# Reading the edits to a minibinder against a YhcH/YjgK/YiaL family protein

Target, a YhcH/YjgK/YiaL family protein from the PVC group: MILDRLEQASRWIDLHPRFESAFNFLLRSNLENMAPGRYEIESDRIYAMVGQDMGRGREASPLETHQDYIDIQYVIEGDEWIGWDCVGPHLQVRESYDPSRDIMFFKNAPASWVHVPPGCFALLFPEDAHAPLAGQGPVRKVVVKVALK

Starting minibinder, 94 residues: GRGYRVALLRRLEDLRDEVSESLYEAVRESLERFGFDPSDYAYAVVVRRDLLEFLEDLGLLPPDPENEENNFFQFEEGDVIVVVFPRPALERYR

Co-folded model of the target and the binder:
Amino acid sequence: MILDRLEQASRWIDLHPRFESAFNFLLRSNLENMAPGRYEIESDRIYAMVGQDMGRGREASPLETHQDYIDIQYVIEGDEWIGWDCVGPHLQVRESYDPSRDIMFFKNAPASWVHVPPGCFALLFPEDAHAPLAGQGPVRKVVVKVALK
Amino acid sequence: GRGYRVALLRRLEDLRDEVSESLYEAVRESLERFGFDPSDYAYAVVVRRDLLEFLEDLGLLPPDPENEENNFFQFEEGDVIVVVFPRPALERYR
């Protein structure tokens, strides 16, 4: 898991061929005024979900993971906390992997909780089990999905 | 009956009778800032130890952000938790 300020994105761009396009979307001057919805940056290989979500606290935020996509979760406004654990044999499956949604859920409480302030992003690879929206109240965020292959 | 206590409220202003002024204002200001209409929601006040059982009975676990009827907000002050949830979920709580 990587946590950094958006202005530091150049540190991480070389980790994946599609990250430059993904971070360029987040660096748009009109990002905060974009309408909620799905935006295709490069077909289904890079797309963004712009919108508002609901903070549920730590108790009601289950660990999830993705197999086909990397998440870049950028916070515009609100109180975002993300639980984290490394994927491994210690995690107990709650819901088996659903390939139509690219998601799997676990029963375990996260090993760590990380505050993602406004202006910051969390970069989450398939090995990063994460429990987003673990804060309070609504959150304005952009989730960029970057296909691994 | 249920093994926990909950105050179920139909209106945002009813929270004033159940929680501190600071918690009430945190809820009210957040809904206003993010453009949520308080009349689209119901409100519940529970203590932390009862939260998960209440959410399970309400049918909100696991939460689904893409299903508005299965989503909620949480606000807290100490052990007191306010759950802001869609009105249709209130009918499921019976």

The target site combines strand residues, including Gln52, Met54, Glu77 and Pro138 to Arg140, with loops carrying Gly55 to Gly57, Glu59, Ala60 and Gly135 to Gly137. The binder meets it with its second and third helices, its third strand and nearby loops.

All structures and outcomes here are computed, and none has been confirmed by experiment. Each trial edits the parent, meaning the best binder so far.

## Trial 1

Do Arg33Leu, Phe34Leu and Phe73Leu together disrupt association with the target?

Result: Yes, association is predicted to be severely disrupted, so the parent stays. In the parent's second helix, Arg33 forms a salt bridge with target Glu77, while Phe34 rests against target Gln52, Glu77 and Pro138 to Arg140. Phe73, on the third strand, covers target Met54 and Pro138. The variant has no reliable pose, perhaps because leucine replaces a charge and two broad rings.

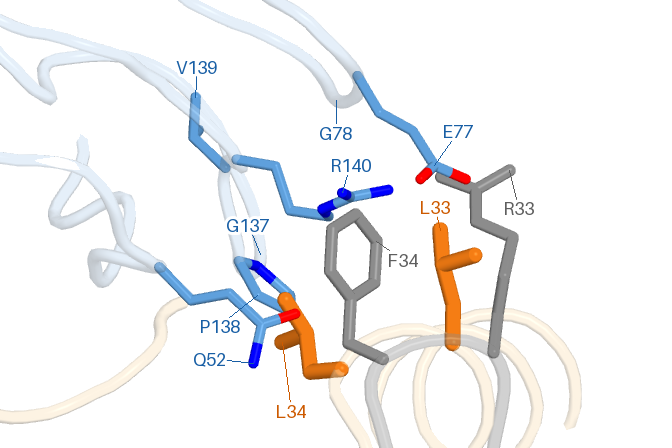
Phe34Leu and Arg33Leu on the parent's pose, with old side chains gray, new ones orange and target residues, including Glu77 and Pro138, blue. Throughout, dashed lines are the polar contacts of just the one model drawn; the text goes by what most predictions agree on, which may be fewer bonds.

## Trial 2

Are Arg33Lys, Phe34Asp and Pro63Asp likely to strengthen binding?

Result: No, they are predicted to weaken it greatly and are dropped. The variant cannot be placed confidently. Lysine keeps the positive charge, but Asp34 would put an acid beside target Glu77 and nonpolar Pro138, a plausible penalty. Binder loop residue Pro63 also touched target Arg56, so blame cannot be assigned.

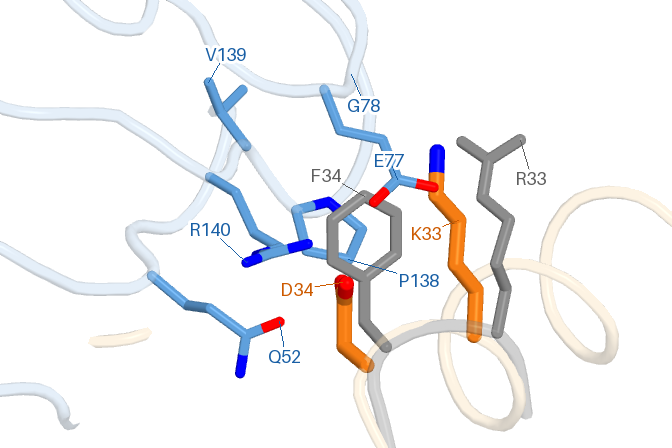
Phe34Asp and Arg33Lys on the parent's pose, near target Gln52, Glu77 and Pro138.

## Trial 3

For the Leu52Lys and Asp64Ser variant, in which direction does binding change, if any?

Result: Sharply downward in the prediction, and the parent stays. Leu52, in the binder's third helix, lies against target Glu59 and Ala60, while its loop residue Asp64 has no steady partner. No dependable pose emerges. Lysine might seem suited to that glutamate, but lost leucine packing or an altered loop may outweigh any attraction.

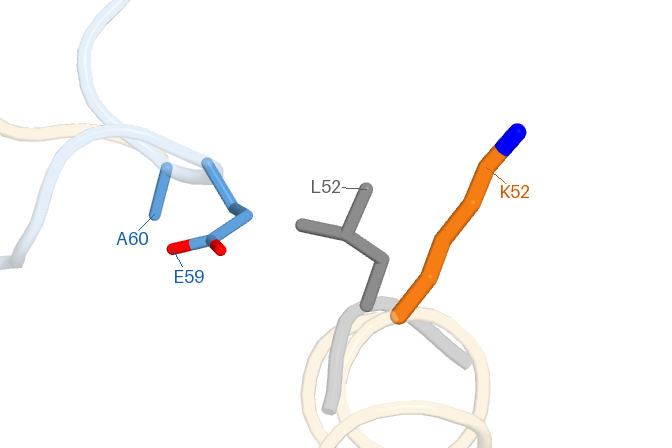
Leu52Lys on the parent's pose, beside target Glu59 and Ala60.

## Trial 4

Does the Phe34Leu and Phe73Leu variant bind less well than the parent?

Result: Yes, it is predicted to bind far less well and is discarded. Its placement is uncertain even with binder Arg33 intact. Both rings contacted target Pro138, which suggests that leucine fills the space poorly at one or both positions.

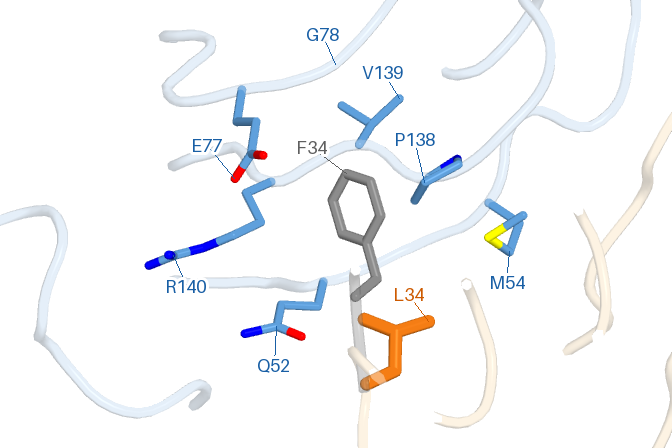
Phe34Leu among target Gln52, Met54, Glu77 and Pro138.

## Trial 5

Would I regret ordering Phe73Gln with Glu76His, binding-wise?

Result: Probably; predicted binding gets much worse, and neither edit is kept. The variant has no trustworthy pose. Glutamine would bring a polar amide to target Met54 and Pro138, probably a poor match. Binder Glu76, however, also touched target Gln136 and hydrogen-bonded to it through the backbone, so either edit could matter.

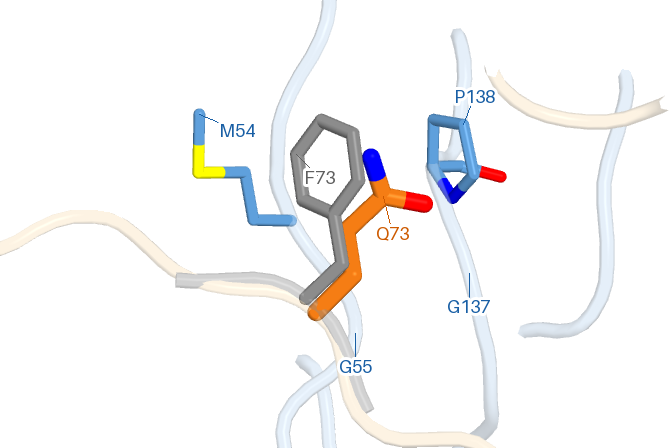
Phe73Gln on the parent's pose, near target Met54 and Pro138.

## Trial 6

Does Gln74Thr disrupt the binder's association with the target?

Result: No, association is predicted to be strongly promoted, and this becomes the parent. On the third strand, Gln74 paired backbone to backbone with target Gly55 and Gly137 and lay against target Arg56. Thr74 keeps the Gly55 and Arg56 contacts and adds hydrogen bonds to the target backbone at Arg56 and Gly57. Its short, hydroxyl-bearing side chain seems to suit this loop better than glutamine. Elsewhere, binder Ser30 and Arg33 gain packing while Phe34 and Phe36 lose some.

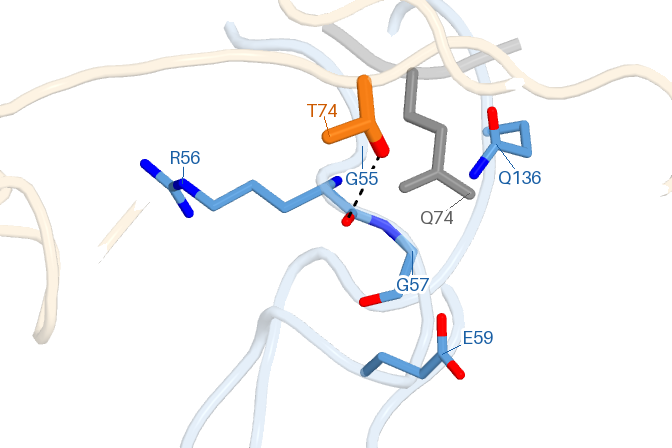
Gln74Thr beside target Gly55, Arg56 and Gly57.

## Trial 7

Is Asp64Glu likely to strengthen binding?

Result: No, it is expected to weaken it greatly, so Asp64 stays. In this parent, that loop aspartate forms a salt bridge with target Arg101. Glutamate preserves the charge, yet the variant cannot be positioned reliably. The extra length may upset the bridge or the loop's shape.

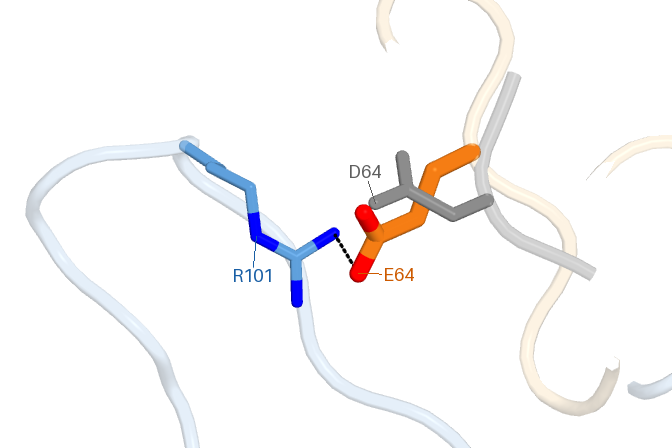
Asp64Glu with target Arg101.

## Trial 8

With Arg33His, Glu68Pro and Thr74His, which way does binding move, if at all?

Result: Downward; modelled binding deteriorates steeply, and the parent stays. Binder Arg33 engaged target Glu77 and Pro138, Thr74 bonded to the target's Gly55 loop, and Glu68, in a binder loop, had no lasting contact. With no credible pose, this trial cannot separate the edits.

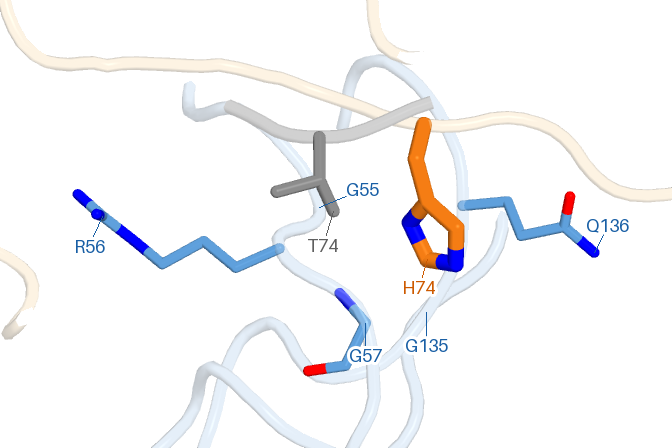
Thr74His near target Gly55, Arg56 and Gly57.

## Trial 9

Does the variant with Glu68Pro alone bind less well than the parent?

Result: Yes, far less well by prediction, and it is set aside. This edit could therefore account for the previous loss. Binder Glu68 has no steady target partner and the variant has no reliable pose, so contacts do not explain the drop.

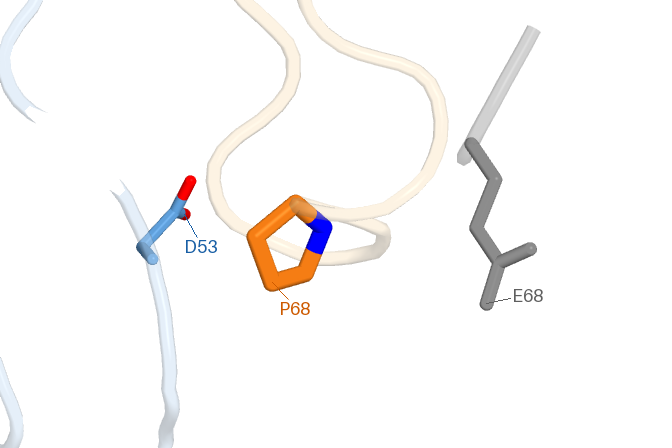
Glu68Pro on the parent's pose, with target Asp53.

## Trial 10

Is Arg33Lys something I'd regret ordering, binding-wise?

Result: Not really; predicted binding is about the same, and the parent keeps Arg33. Lysine preserves both the salt bridge to target Glu77 and the contact with target Pro138, so either long, positive side chain appears to serve.

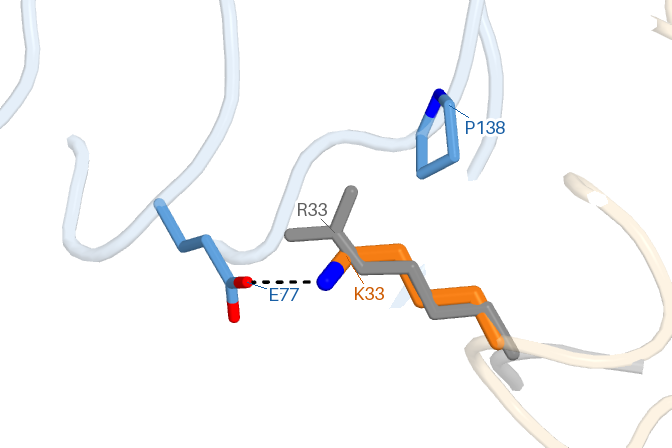
Arg33Lys beside target Glu77 and Pro138.

## Trial 11

Do Val47Arg, Glu68Pro and Phe73Met together disrupt association?

Result: No, computed association improves greatly, and all three enter the parent. Binder Phe73 touched only target Met54 in the outgoing parent, whereas Met73 also reaches target Gly137 and Pro138. A flexible, nonpolar chain may fit this patch better. Binder Phe34 gains a backbone hydrogen bond to target Gln52.

Neither Arg47, on the binder's second strand, nor Pro68 steadily contacts the target, but no edit can be credited alone. Contacts do not explain why the proline is now tolerated.

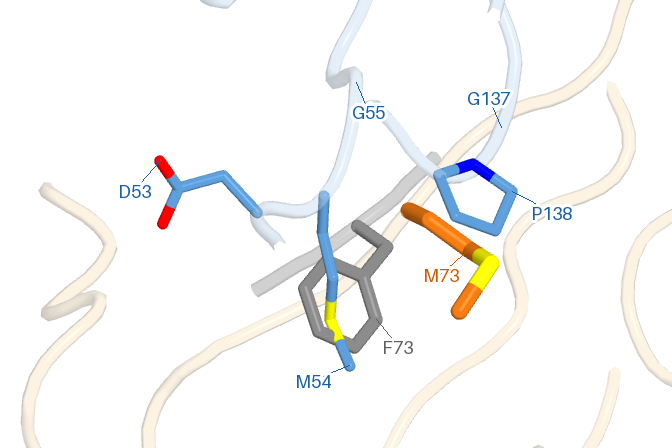
Phe73Met among target Met54, Gly137 and Pro138.

## Trial 12

Is Phe75Leu likely to strengthen binding?

Result: No, it is predicted to weaken it, so Phe75 stays. Both side chains sit against target Gly137 from the binder's third strand. Glycine leaves the backbone exposed, and a flat ring may cover it better than leucine does.

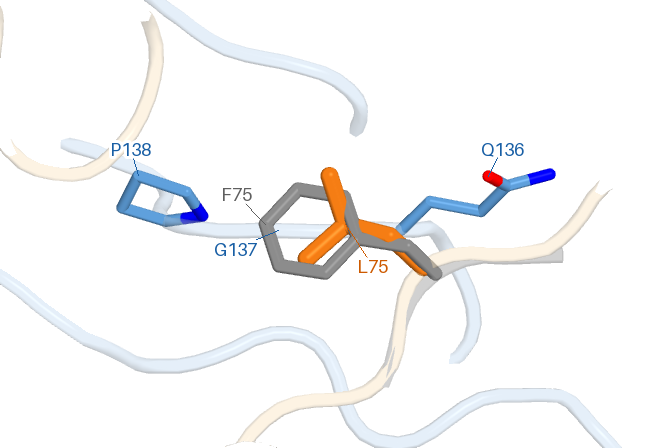
Phe75Leu beside target Gln136, Gly137 and Pro138.

## Trial 13

For the Arg33His variant, what is the direction of any change in binding?

Result: No clear change is predicted, and the parent stays. Histidine replaces the salt bridge to target Glu77 with a hydrogen bond, suggesting that a polar partner is enough here.

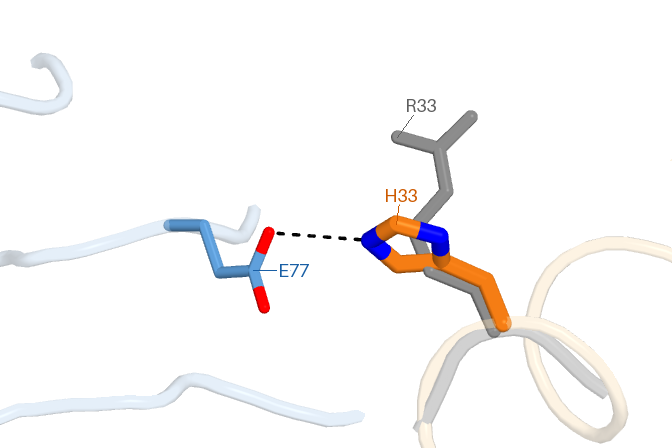
Arg33His with target Glu77.

## Trial 14

Does the Phe34Ile, Pro63Leu and Asn71Gly variant bind less well than the parent?

Result: Yes, modelled binding is far poorer, and the edits are dropped. Binder Phe34 nestled among target Gln52, Glu77, Pro138 and Val139, while binder loop residues Pro63 and Asn71 touched target Arg56 and Met54, respectively. The variant's pose is unresolved. Losing the ring, loosening the loop or both could be responsible.

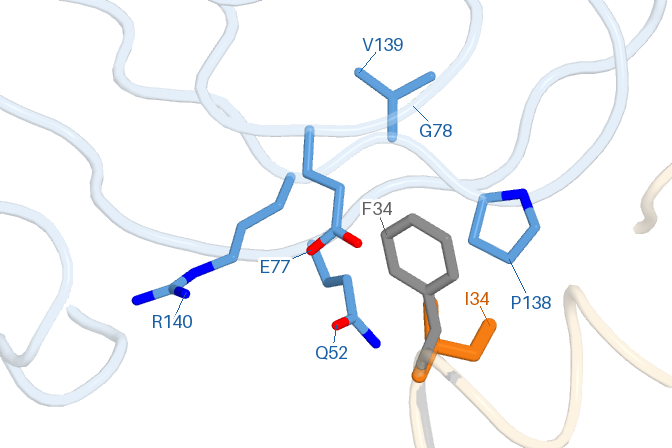
Phe34Ile on the parent's pose, near target Gln52, Glu77 and Pro138.

## Trial 15

Would I regret ordering Phe36Tyr with Thr74His, as far as binding goes?

Result: No, predicted binding improves, and both edits are kept. In a binder loop, Tyr36 retains phenylalanine's contacts with target Met54 and Pro138 and adds packing and a hydrogen bond with target Gln52, plausibly through its hydroxyl. His74 gives up threonine's side-chain hydrogen bonds but keeps the backbone pairing with target Gly55 and Gly137 and rests against target Arg56 and Gly57. Neither edit's share is isolated.

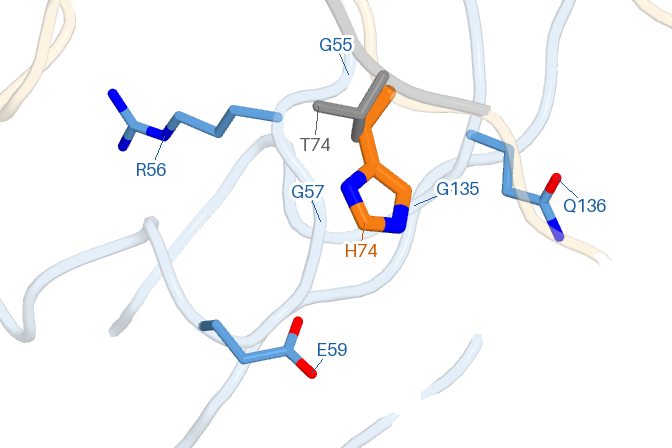
Thr74His among target Gly55, Arg56, Gly57 and Gln136.

## What this target wants from a binder

The best design carries Phe36Tyr, Val47Arg, Glu68Pro, Phe73Met and Gln74His, and is predicted to bind far better than the start.

Its sequence: GRGYRVALLRRLEDLRDEVSESLYEAVRESLERFGYDPSDYAYAVVRRRDLLEFLEDLGLLPPDPENPENNFMHFEEGDVIVVVFPRPALERYR

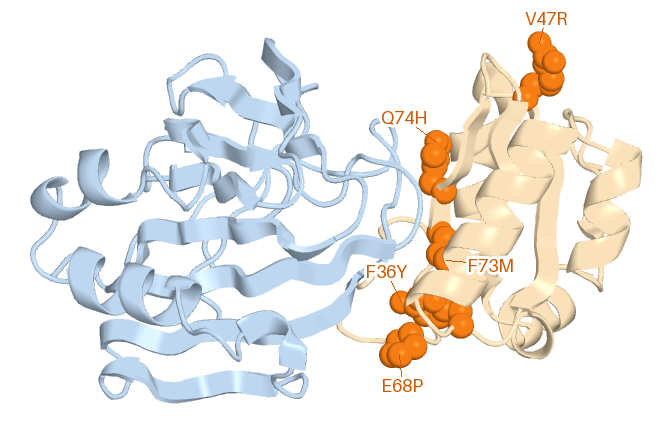
The final complex, with the target pale blue, the binder pale orange and side chains that differ from the start as orange spheres.

The predictions favor a binder strand whose position 74 pairs with the backbone of target Gly55 and Gly137. Threonine outperforms glutamine there, and histidine works alongside Tyr36. Around target Met54, Gly137 and Pro138, they favor broad nonpolar cover from binder Phe34, Tyr36, Met73 and Phe75, with the tyrosine also bonding to target Gln52. Binder position 33 accepts arginine, lysine or histidine opposite target Glu77.

The predictions argue against leucine at binder position 75 and glutamate at 64, and proline at 68 is tolerated only in company with Arg47 and Met73. Replacing binder Phe34, Leu52 or Pro63, or putting leucine or glutamine at 73, also looks risky, although those edits appear only in combinations.